# Shaping a nanobody against a plant CHCH domain protein

The surface this nanobody covers is mostly helical, with a stretch of loop near the target's N-terminus alongside. The target is a CHCH domain-containing protein from flowering plants (Mesangiospermae). All structures and binding outcomes here come from computation, not measurement.

Target sequence: MGNTVDAAGNPIPTSAVLMAASKHIATRCRDENVAFLKCKKDDPNPEKCLDKGHQVTRCVLSLLKDLHQRCTKEMDAYAGCMYYHTNEFELCRKEQKEFEKACPL

Starting nanobody: EVQLVESGGGLVQAGGSLRLSCAASGRTLIISELGWFRQAPGKERTFVARISVFFGFTYYADSVKGRFTISRDNAKNTVYLQMNSLKPEDTAIYYCAARDYRSTTDEYDYWGQGTQVTVSS

This is the structural model for those sequences.
């Protein structure tokens, strides 16, 4: 979540941040993601799915803040490693394991 | 080899505003967190505000919530502290601090020399 924000002023996640928390997002925001994907499958009109997309974004941002508050060092280390190595998971396995230990899925 | 340089301190009347800046420099520096601390005369240094570089989340001491805003420049490792509605109790030396993303402790790794803020009644 660099310095880019949405219209409401909330941080927009960077790729390194999203990749570092991808397992937690897939687990904790599953219902929101499924609802959004079903909406997009059933109706390609982007206007029809805006509300469900906002629900996904709110879930993700809430989860990221919760994780950061509970596992600050481990989350920063993993996100930083992913940023430094351009999302190369194999180079950040130690950081990933420490993060997942501090904040289980 | 990392340097933090604070600026923007000074004398201001109660109810006034100041904006502090802190520029971080150094080779191969990936900072995960930037923060402001302050130390009043005869007191221990206390937390004021911090910002997560990767996540953009901000955190504040209760005594400054709603009055102070921490922010960061997108292009630089520069952090700002906008201080509004200043009170005499905010008088202190304000220190900028930074944490390397690889840090294994809860302590900040780098500290500036501080800038004096004096709020007169």
């Amino acid at each position: 979540m660099g310095n880019t924000v949405d219209a409401a002023g909330n941080p927009i996640p960077t790729s390194a941040v999203l990749m570092a928390a991808s397992k937690h997002i897939a687990t904790r925001c599953r219902d929101e993601n499924v609802a959004f994907l079903k909406c997009k499958k059933d109706d390609p009109n982007p206007e029809k799915c805006l509300d469900k997309g906002h629900q996904v974004t709110r879930c993700v941002l809430s989860l990221l803040k919760d994780l950061h508050q509970r596992c600050t060092k481990e989350m920063d280390a993993y996100a930083g490693c992913m940023y430094y190595h351009t999302n190369e998971f194999e180079l950040c396995r130690k950081e990933q394991k420490e993060f997942e230990k501090a904040c289980p899925l | 080899e990392v340097q933090l340089v604070e600026s923007g301190g000074g004398l201001v009347q109660a109810g006034g505003s100041l904006r502090l800046s802190c520029a971080a420099s150094g080779r191969t520096l990936i900072i995960s967190e930037l923060g402001w601390f302050r130390q009043a005369p005869g007191k221990e240094r206390t937390f004021v505000a911090r910002i997560s570089v990767f996540f953009g989340f901000t955190y504040y001491a209760d005594s400054v919530k709603g009055r102070f805003t921490i922010s960061r420049d997108n292009a630089k490792n520069t952090v700002y502290l906008q201080m509004n509605s200043l009170k005499p109790e905010d008088t202190a030396i304000y220190y900028c601090a930074a944490r390397d993303y690889r840090s294994t402790t809860d302590e900040y790794d780098y500290w500036g020399q501080g800038t004096q803020v004096t709020v007169s009644s």

Numbering runs sequentially along each chain, without an antibody scheme. Mutations are always in the binder, and each step is made on, and compared with, the best design so far.

## Step 1: F54I+F57W+T105D

In CDR2, F54 rests against target D76, A79 and G80, and F57 against target L64, K65 and H68. T105 in CDR3 grazes target K73. Where does this variant stand in predicted binding?

Result: Far behind the starting design, which stays.

No reliable pose emerges, so there are no new contacts to read, and the loss cannot be assigned to one mutation.

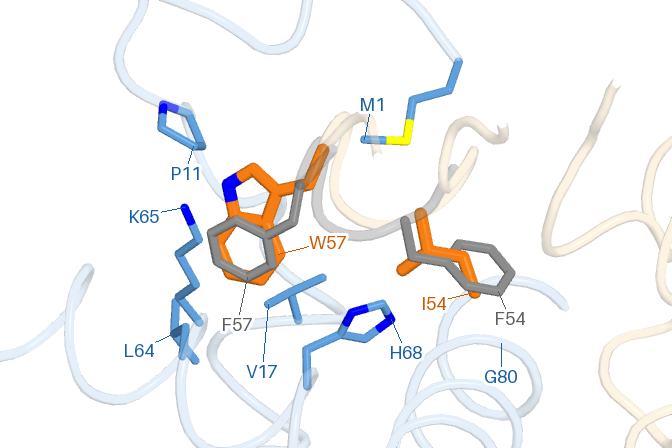
F54I and F57W with target V17, L64, K65, H68 and G80, with old side chains in gray, new ones in orange and target residues in blue. The close-ups each come from a single predicted structure, whose polar contacts are dashed; the description keeps to bonds found in a majority of the models.

## Step 2: I31P+S52K+T104R

I31 in CDR1 has no steady contact. S52 in CDR2 brushes target H68 and D76, and T104 in CDR3 brushes target K73. Could these mutations tighten the modelled hold?

Result: Yes, a tighter hold is predicted. All three carry forward.

K52 lies against target H68 and forms a salt bridge with target D76, while P31 and R104 add little directly. The pose shifts: the binder's F54 backbone now hydrogen-bonds to target T14, and binder E33 no longer sits close to the like-charged target D76. Better charge matching plausibly helps, though no mutation is isolated.

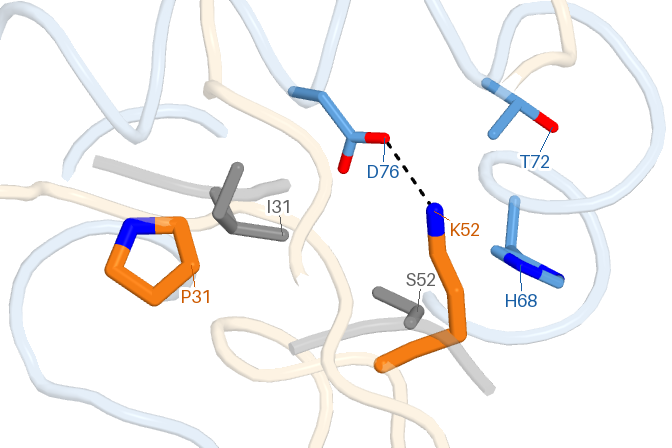
S52K and I31P with target H68, T72 and D76.

## Step 3: F55H+R104S

F55 in CDR2 nestles among target V17, L64, H68 and M75, while R104 skims target K73. How does this pair rate for predicted binding?

Result: Harmful, most likely. Neither is kept.

H55 loses target L64, and binder F57 loses target H68. S104 gains a backbone hydrogen bond to target K73. A smaller, more polar ring may suit this largely hydrophobic site less well, but R104S could also contribute.

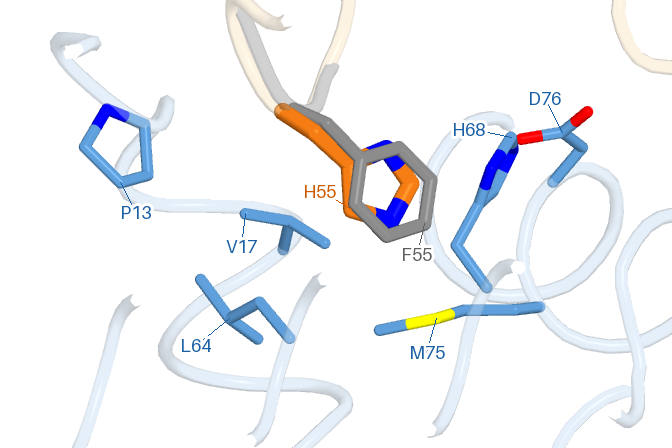
F55H with target P13, V17, L64, H68, M75 and D76.

## Step 4: I30L+F55L+Y101M

I30 in CDR1 touches target Y83 and Y84, F55 occupies the site around target V17, and Y101 in CDR3 covers target G80. True or false: these mutations cost predicted binding?

Result: True, a large loss is predicted, and the set is dropped.

The variant cannot be placed with confidence. All three replacements are hydrophobic, so shape may matter as much as greasiness.

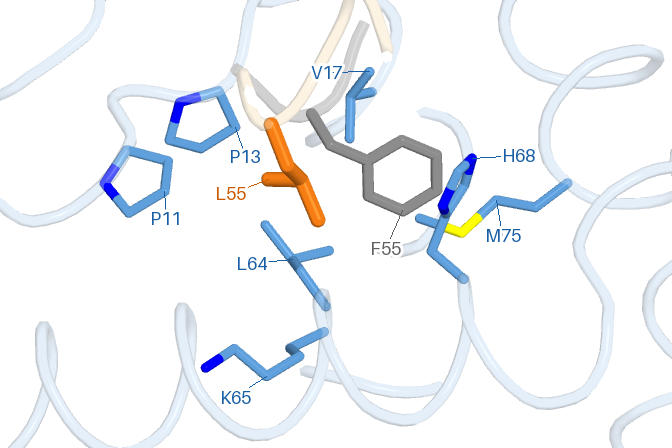
F55L with target P13, V17, L64, H68 and M75.

## Step 5: F55L

This time only F55 changes, at its site among target V17, L64, H68 and M75. Is predicted binding impaired?

Result: No, it is about preserved. The best design so far keeps F55.

L55 retains all those partners but target M75, although binder K52 loses its salt bridge and binder F57 some packing. Leucine seems hydrophobic enough here, so step 4's loss probably involves I30L, Y101M or the combination.

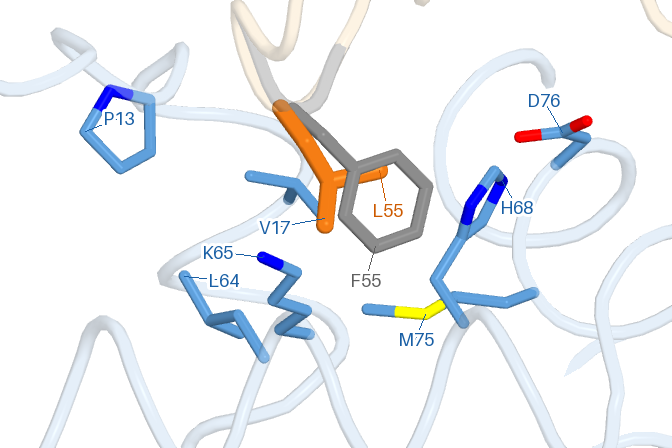
F55L with target V17, L64, H68, M75 and D76.

## Step 6: K52D+Y59F+R99L

K52 pairs with target D76, and both it and Y59 touch target H68. R99 has no steady contact. Do the predictions make this variant a priority?

Result: No, predicted binding falls steeply, and it is set aside.

No dependable pose is found. D52 would put a negative charge beside target D76, a likely source of repulsion, though the other mutations are not cleared.

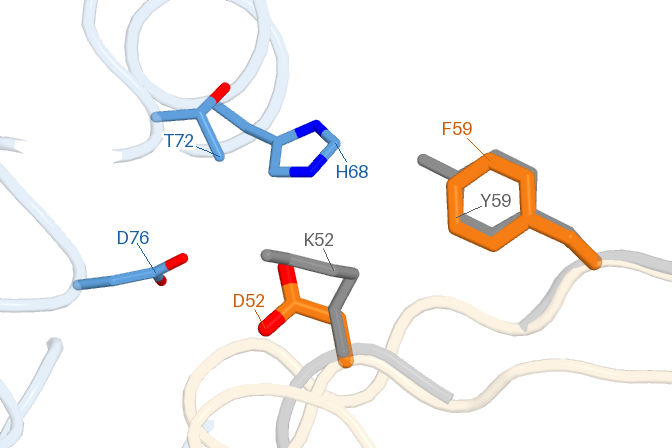
Y59F and K52D laid onto the earlier design's pose, with target H68, T72 and D76.

## Step 7: P31T+K52S+R104T

P31 lacks a steady partner, K52 bridges to target D76, and R104 grazes target K73. Where does this variant stand in modelled binding?

Result: Behind the best design so far, which stays.

Positions 52 and 104 regain their starting residues, and the pose shifts again. The salt bridge and the hydrogen bonds to target T14 vanish, and binder E33 returns close to target D76. This mirrors step 2 and supports the same reading.

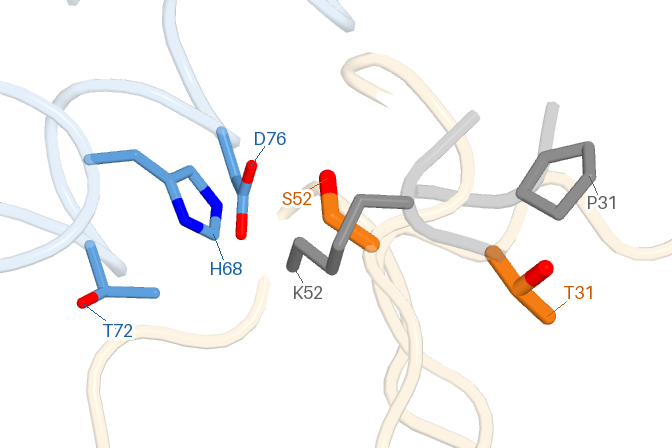
K52S and P31T with target H68, T72 and D76.

## Step 8: F55N+F57Q

F55 meets target V17, L64, H68 and M75, and F57 meets target P11, L64, K65 and H68. Could two amides tighten the predicted hold?

Result: No, a far looser hold is predicted. Both rings stay.

The complex has no trustworthy pose. Polar amides probably cannot replace the nonpolar surface the rings bury.

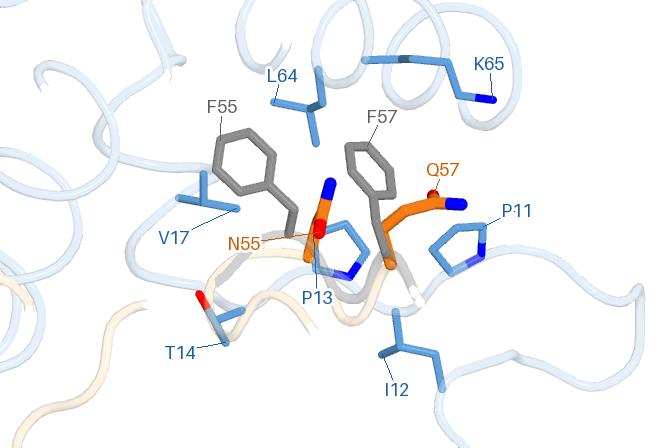
F55N and F57Q laid onto the earlier design's pose, with target P11, V17, L64 and K65.

## Step 9: G56F

G56 in CDR2 lightly touches P11 and I12 in the target's N-terminal loop. How does phenylalanine rate for predicted binding?

Result: Harmful, most likely. G56 stays.

F56 reaches target T4, I12 and T14, but binder F57 loses target L64 and H68. In this design, the added bulk may disturb the neighboring ring.

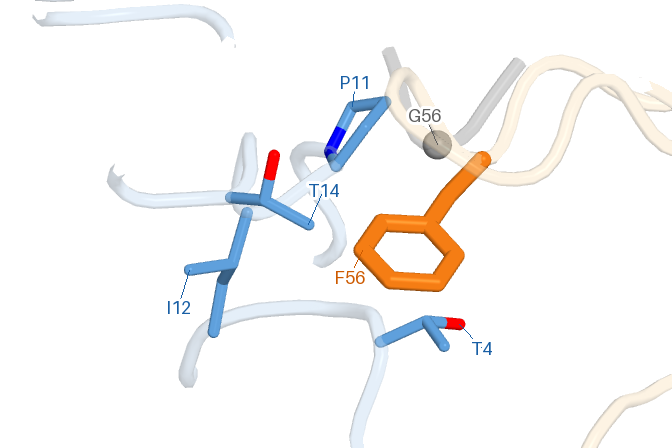
G56F with target T4, P11, I12 and T14.

## Step 10: F54I

F54 lies against target D76, A79, G80 and Y83, and its backbone bonds to target T14. True or false: isoleucine costs predicted binding?

Result: True, the computed loss is large, and F54 stays.

No credible pose remains. A flat ring probably fits over the small target A79 and G80 in a way that branched isoleucine cannot. This mutation alone could account for step 1.

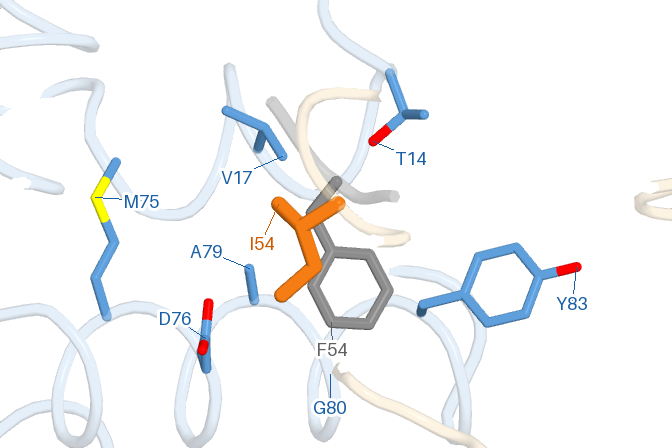
F54I with target T14, D76, A79, G80 and Y83.

## Step 11: G56Y

G56 still only skims target P11 and I12. Does tyrosine impair predicted binding?

Result: Yes, it is impaired in the model, and G56 stays.

Y56 contacts target T4, I12 and T14, while binder F57 loses target H68. As in step 9, extra contacts do not guarantee a better fit.

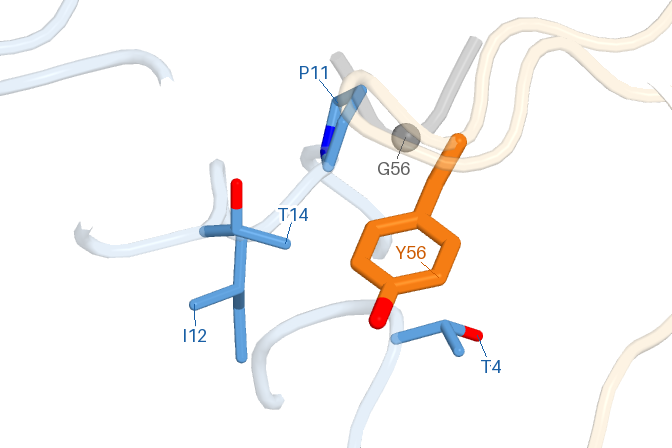
G56Y with target T4, P11, I12 and T14.

## Step 12: I30F+V53Y

I30 touches target Y83 and Y84, and V53 in CDR2 brushes target T14. Is this pair worth prioritizing on predicted binding?

Result: No particular reason; predicted binding is about unchanged, and neither is kept.

F30 retains only target Y84, and Y53 makes glancing contacts. Binder P31, F54 and Y101 gain contact with target Y84, but binder F55 loses target L64 and binder F57 loses target H68. Gains and losses may cancel.

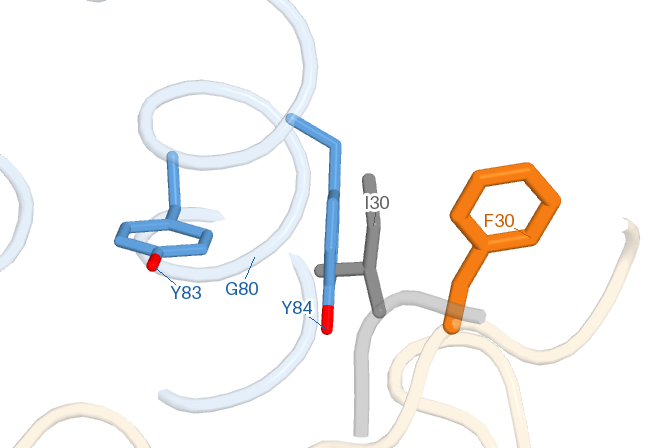
I30F with target G80, Y83 and Y84.

## Step 13: F55Y

F55 sits among target V17, L64, H68 and M75. Where does tyrosine put the binder in predicted binding?

Result: Ahead. Y55 joins the best design so far.

The ring gives up target L64 but keeps the rest, and gains a hydrogen bond to target D76. Tyrosine likely suits a hydrophobic site with an acidic rim, offering both a large ring and a donor.

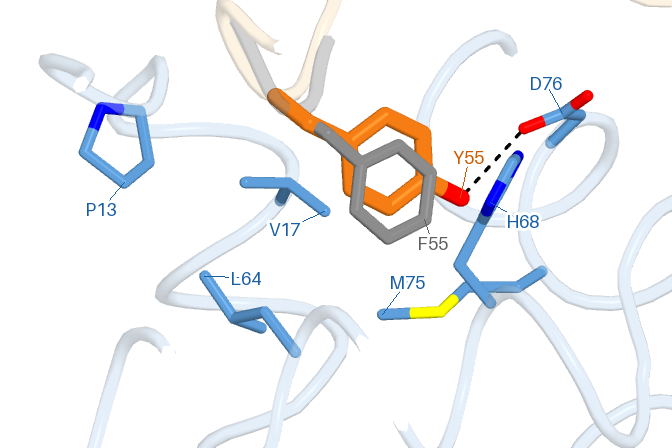
F55Y with target V17, L64, H68, M75 and D76.

## Step 14: I30G+Y55H+R104Y

I30 touches target Y83 and Y84, Y55 bonds to target D76, and R104 now forms a salt bridge with target E98. Could these mutations tighten the modelled hold?

Result: No, a looser hold is predicted. None is kept.

G30 scarcely reaches target Y84, though the binder's P31 backbone bonds to it. H55 keeps tyrosine's contacts, and Y104 trades the salt bridge for packing against target K73, E74 and A77. The lost charge pair or smaller ring may be responsible.

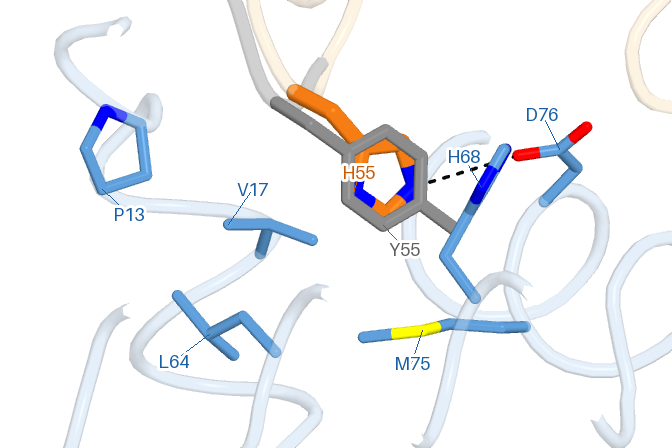
Y55H with target V17, H68, M75 and D76.

## Step 15: G56D

G56 grazes target T4, P11 and I12. How does aspartate rate for predicted binding?

Result: Harmful, most likely. G56 stays.

D56 leans against target P11 without a salt bridge. An unpaired charge may be costly here, though the contacts do not settle it.

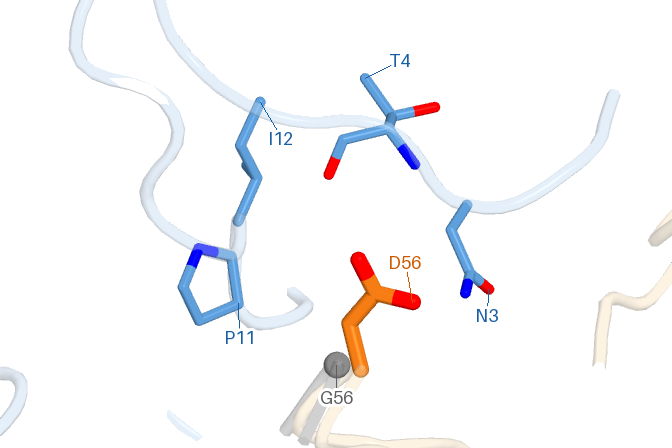
G56D with target N3, T4, P11 and I12.

## Step 16: Y55K

Y55 contacts target V17, H68 and M75 and bonds to target D76. True or false: lysine costs predicted binding?

Result: True, predicted binding drops sharply. Y55 stays.

No convincing pose appears. Despite the nearby acid, this site probably needs hydrophobic bulk and tolerates a buried charge poorly.

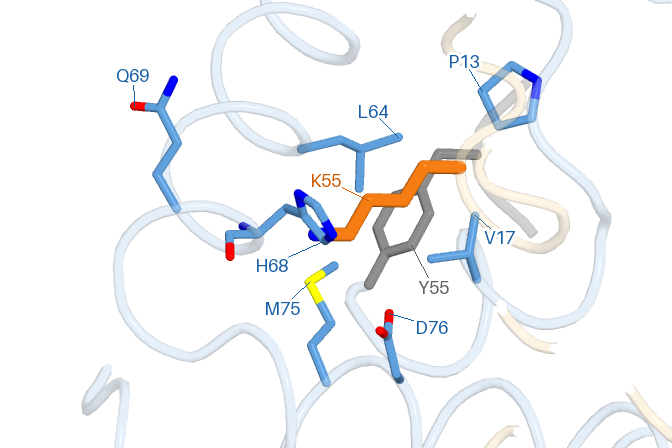
Y55K laid onto the earlier design's pose, with target V17, H68, M75 and D76.

## Step 17: Y101S

Y101 covers target A77, G80 and C81. Does serine impair predicted binding?

Result: Yes, severely in the model. Y101 stays.

The pose becomes unreliable. These small target residues probably leave a shallow surface that needs a broad ring, which also casts suspicion on Y101M in step 4.

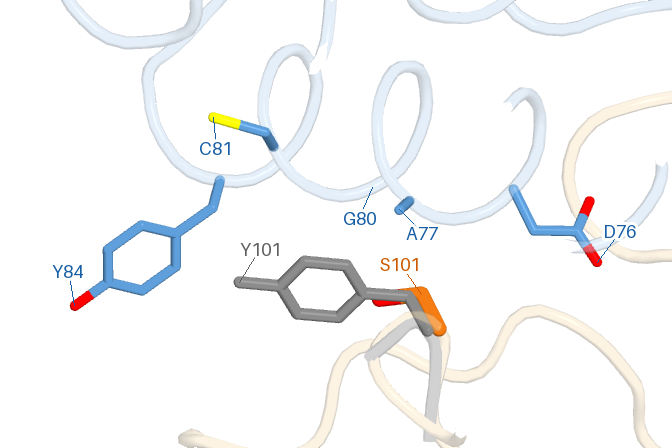
Y101S with target A77, G80, C81 and Y84.

## Step 18: F57W

F57 contacts target P11, L64 and K65. Do the predictions make tryptophan a priority?

Result: Yes, predicted binding rises. W57 carries forward.

W57 leaves target P11 and spans target L64, K65 and H68. The larger ring likely covers this helix face better, and it is an unlikely culprit for step 1.

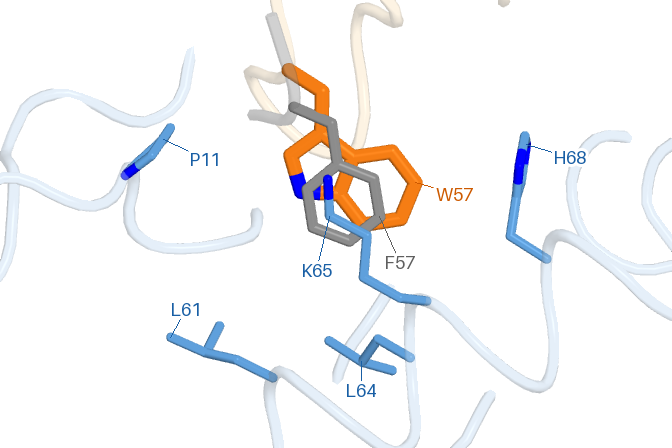
F57W with target P11, L64, K65 and H68.

## Step 19: I30G+G56Y

I30 rests against target Y83 and Y84, and G56 brushes target P11. Where does this pair stand in predicted binding?

Result: Ahead of the best design so far. Both are kept.

Y56 lies along target N3, P11, P13 and T14. G30 makes little contact, but the binder's P31 backbone bonds to target Y84, binder Y101 reaches that same residue, and binder F54 gains target D76. The contrast with step 11 may reflect I30G, the new neighbors Y55 and W57, or both.

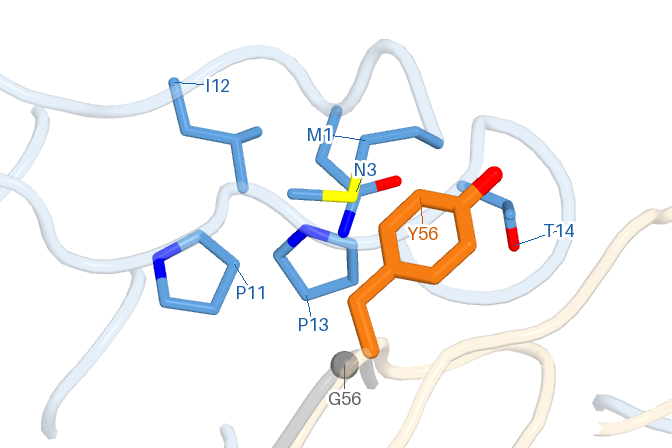
G56Y with target N3, P11, P13 and T14.

## What this target wants

The best design overall carries I30G+I31P+S52K+F55Y+G56Y+F57W+T104R. It has a confidently modelled interface and is predicted to bind far better than the start.

Final nanobody: EVQLVESGGGLVQAGGSLRLSCAASGRTLGPSELGWFRQAPGKERTFVARIKVFYYWTYYADSVKGRFTISRDNAKNTVYLQMNSLKPEDTAIYYCAARDYRSRTDEYDYWGQGTQVTVSS

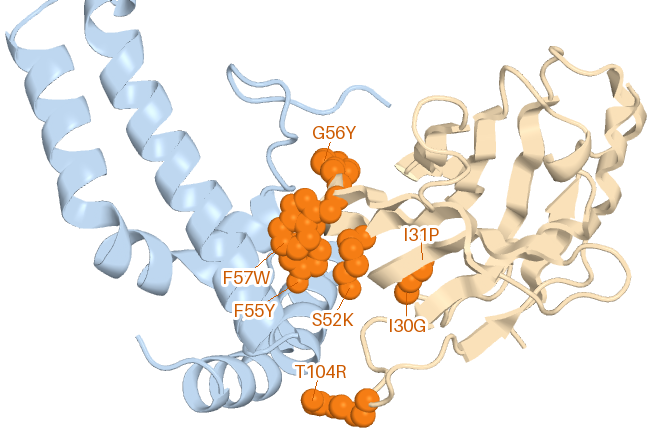
The whole final complex, with the target in pale blue, the binder in pale orange and side chains that differ from the start as orange spheres.

The predictions favor an aromatic CDR2, supported by one CDR3 ring. Binder F54 covers target A79 and G80 while its backbone bonds to target T14. Binder Y55 fills the site at target V17, H68 and M75 and bonds to target D76. Binder W57 spans target L64, K65 and H68, and binder Y101 covers target A77, G80, C81 and Y84.

Around these rings, the favored design matches charges: binder K52 with target D76, binder R104 with target E98, and binder D106 with target K73. None of these pairs is tested alone. Tyrosine at binder position 56 is favored only in the design that also has G30, Y55 and W57.

In the binder, the predictions argue against isoleucine at 54, lysine at 55, aspartate at 56 and serine at 101. With less certainty, since they come only in combinations, they also disfavor aspartate or serine at 52, histidine at 55, and amides at 55 and 57.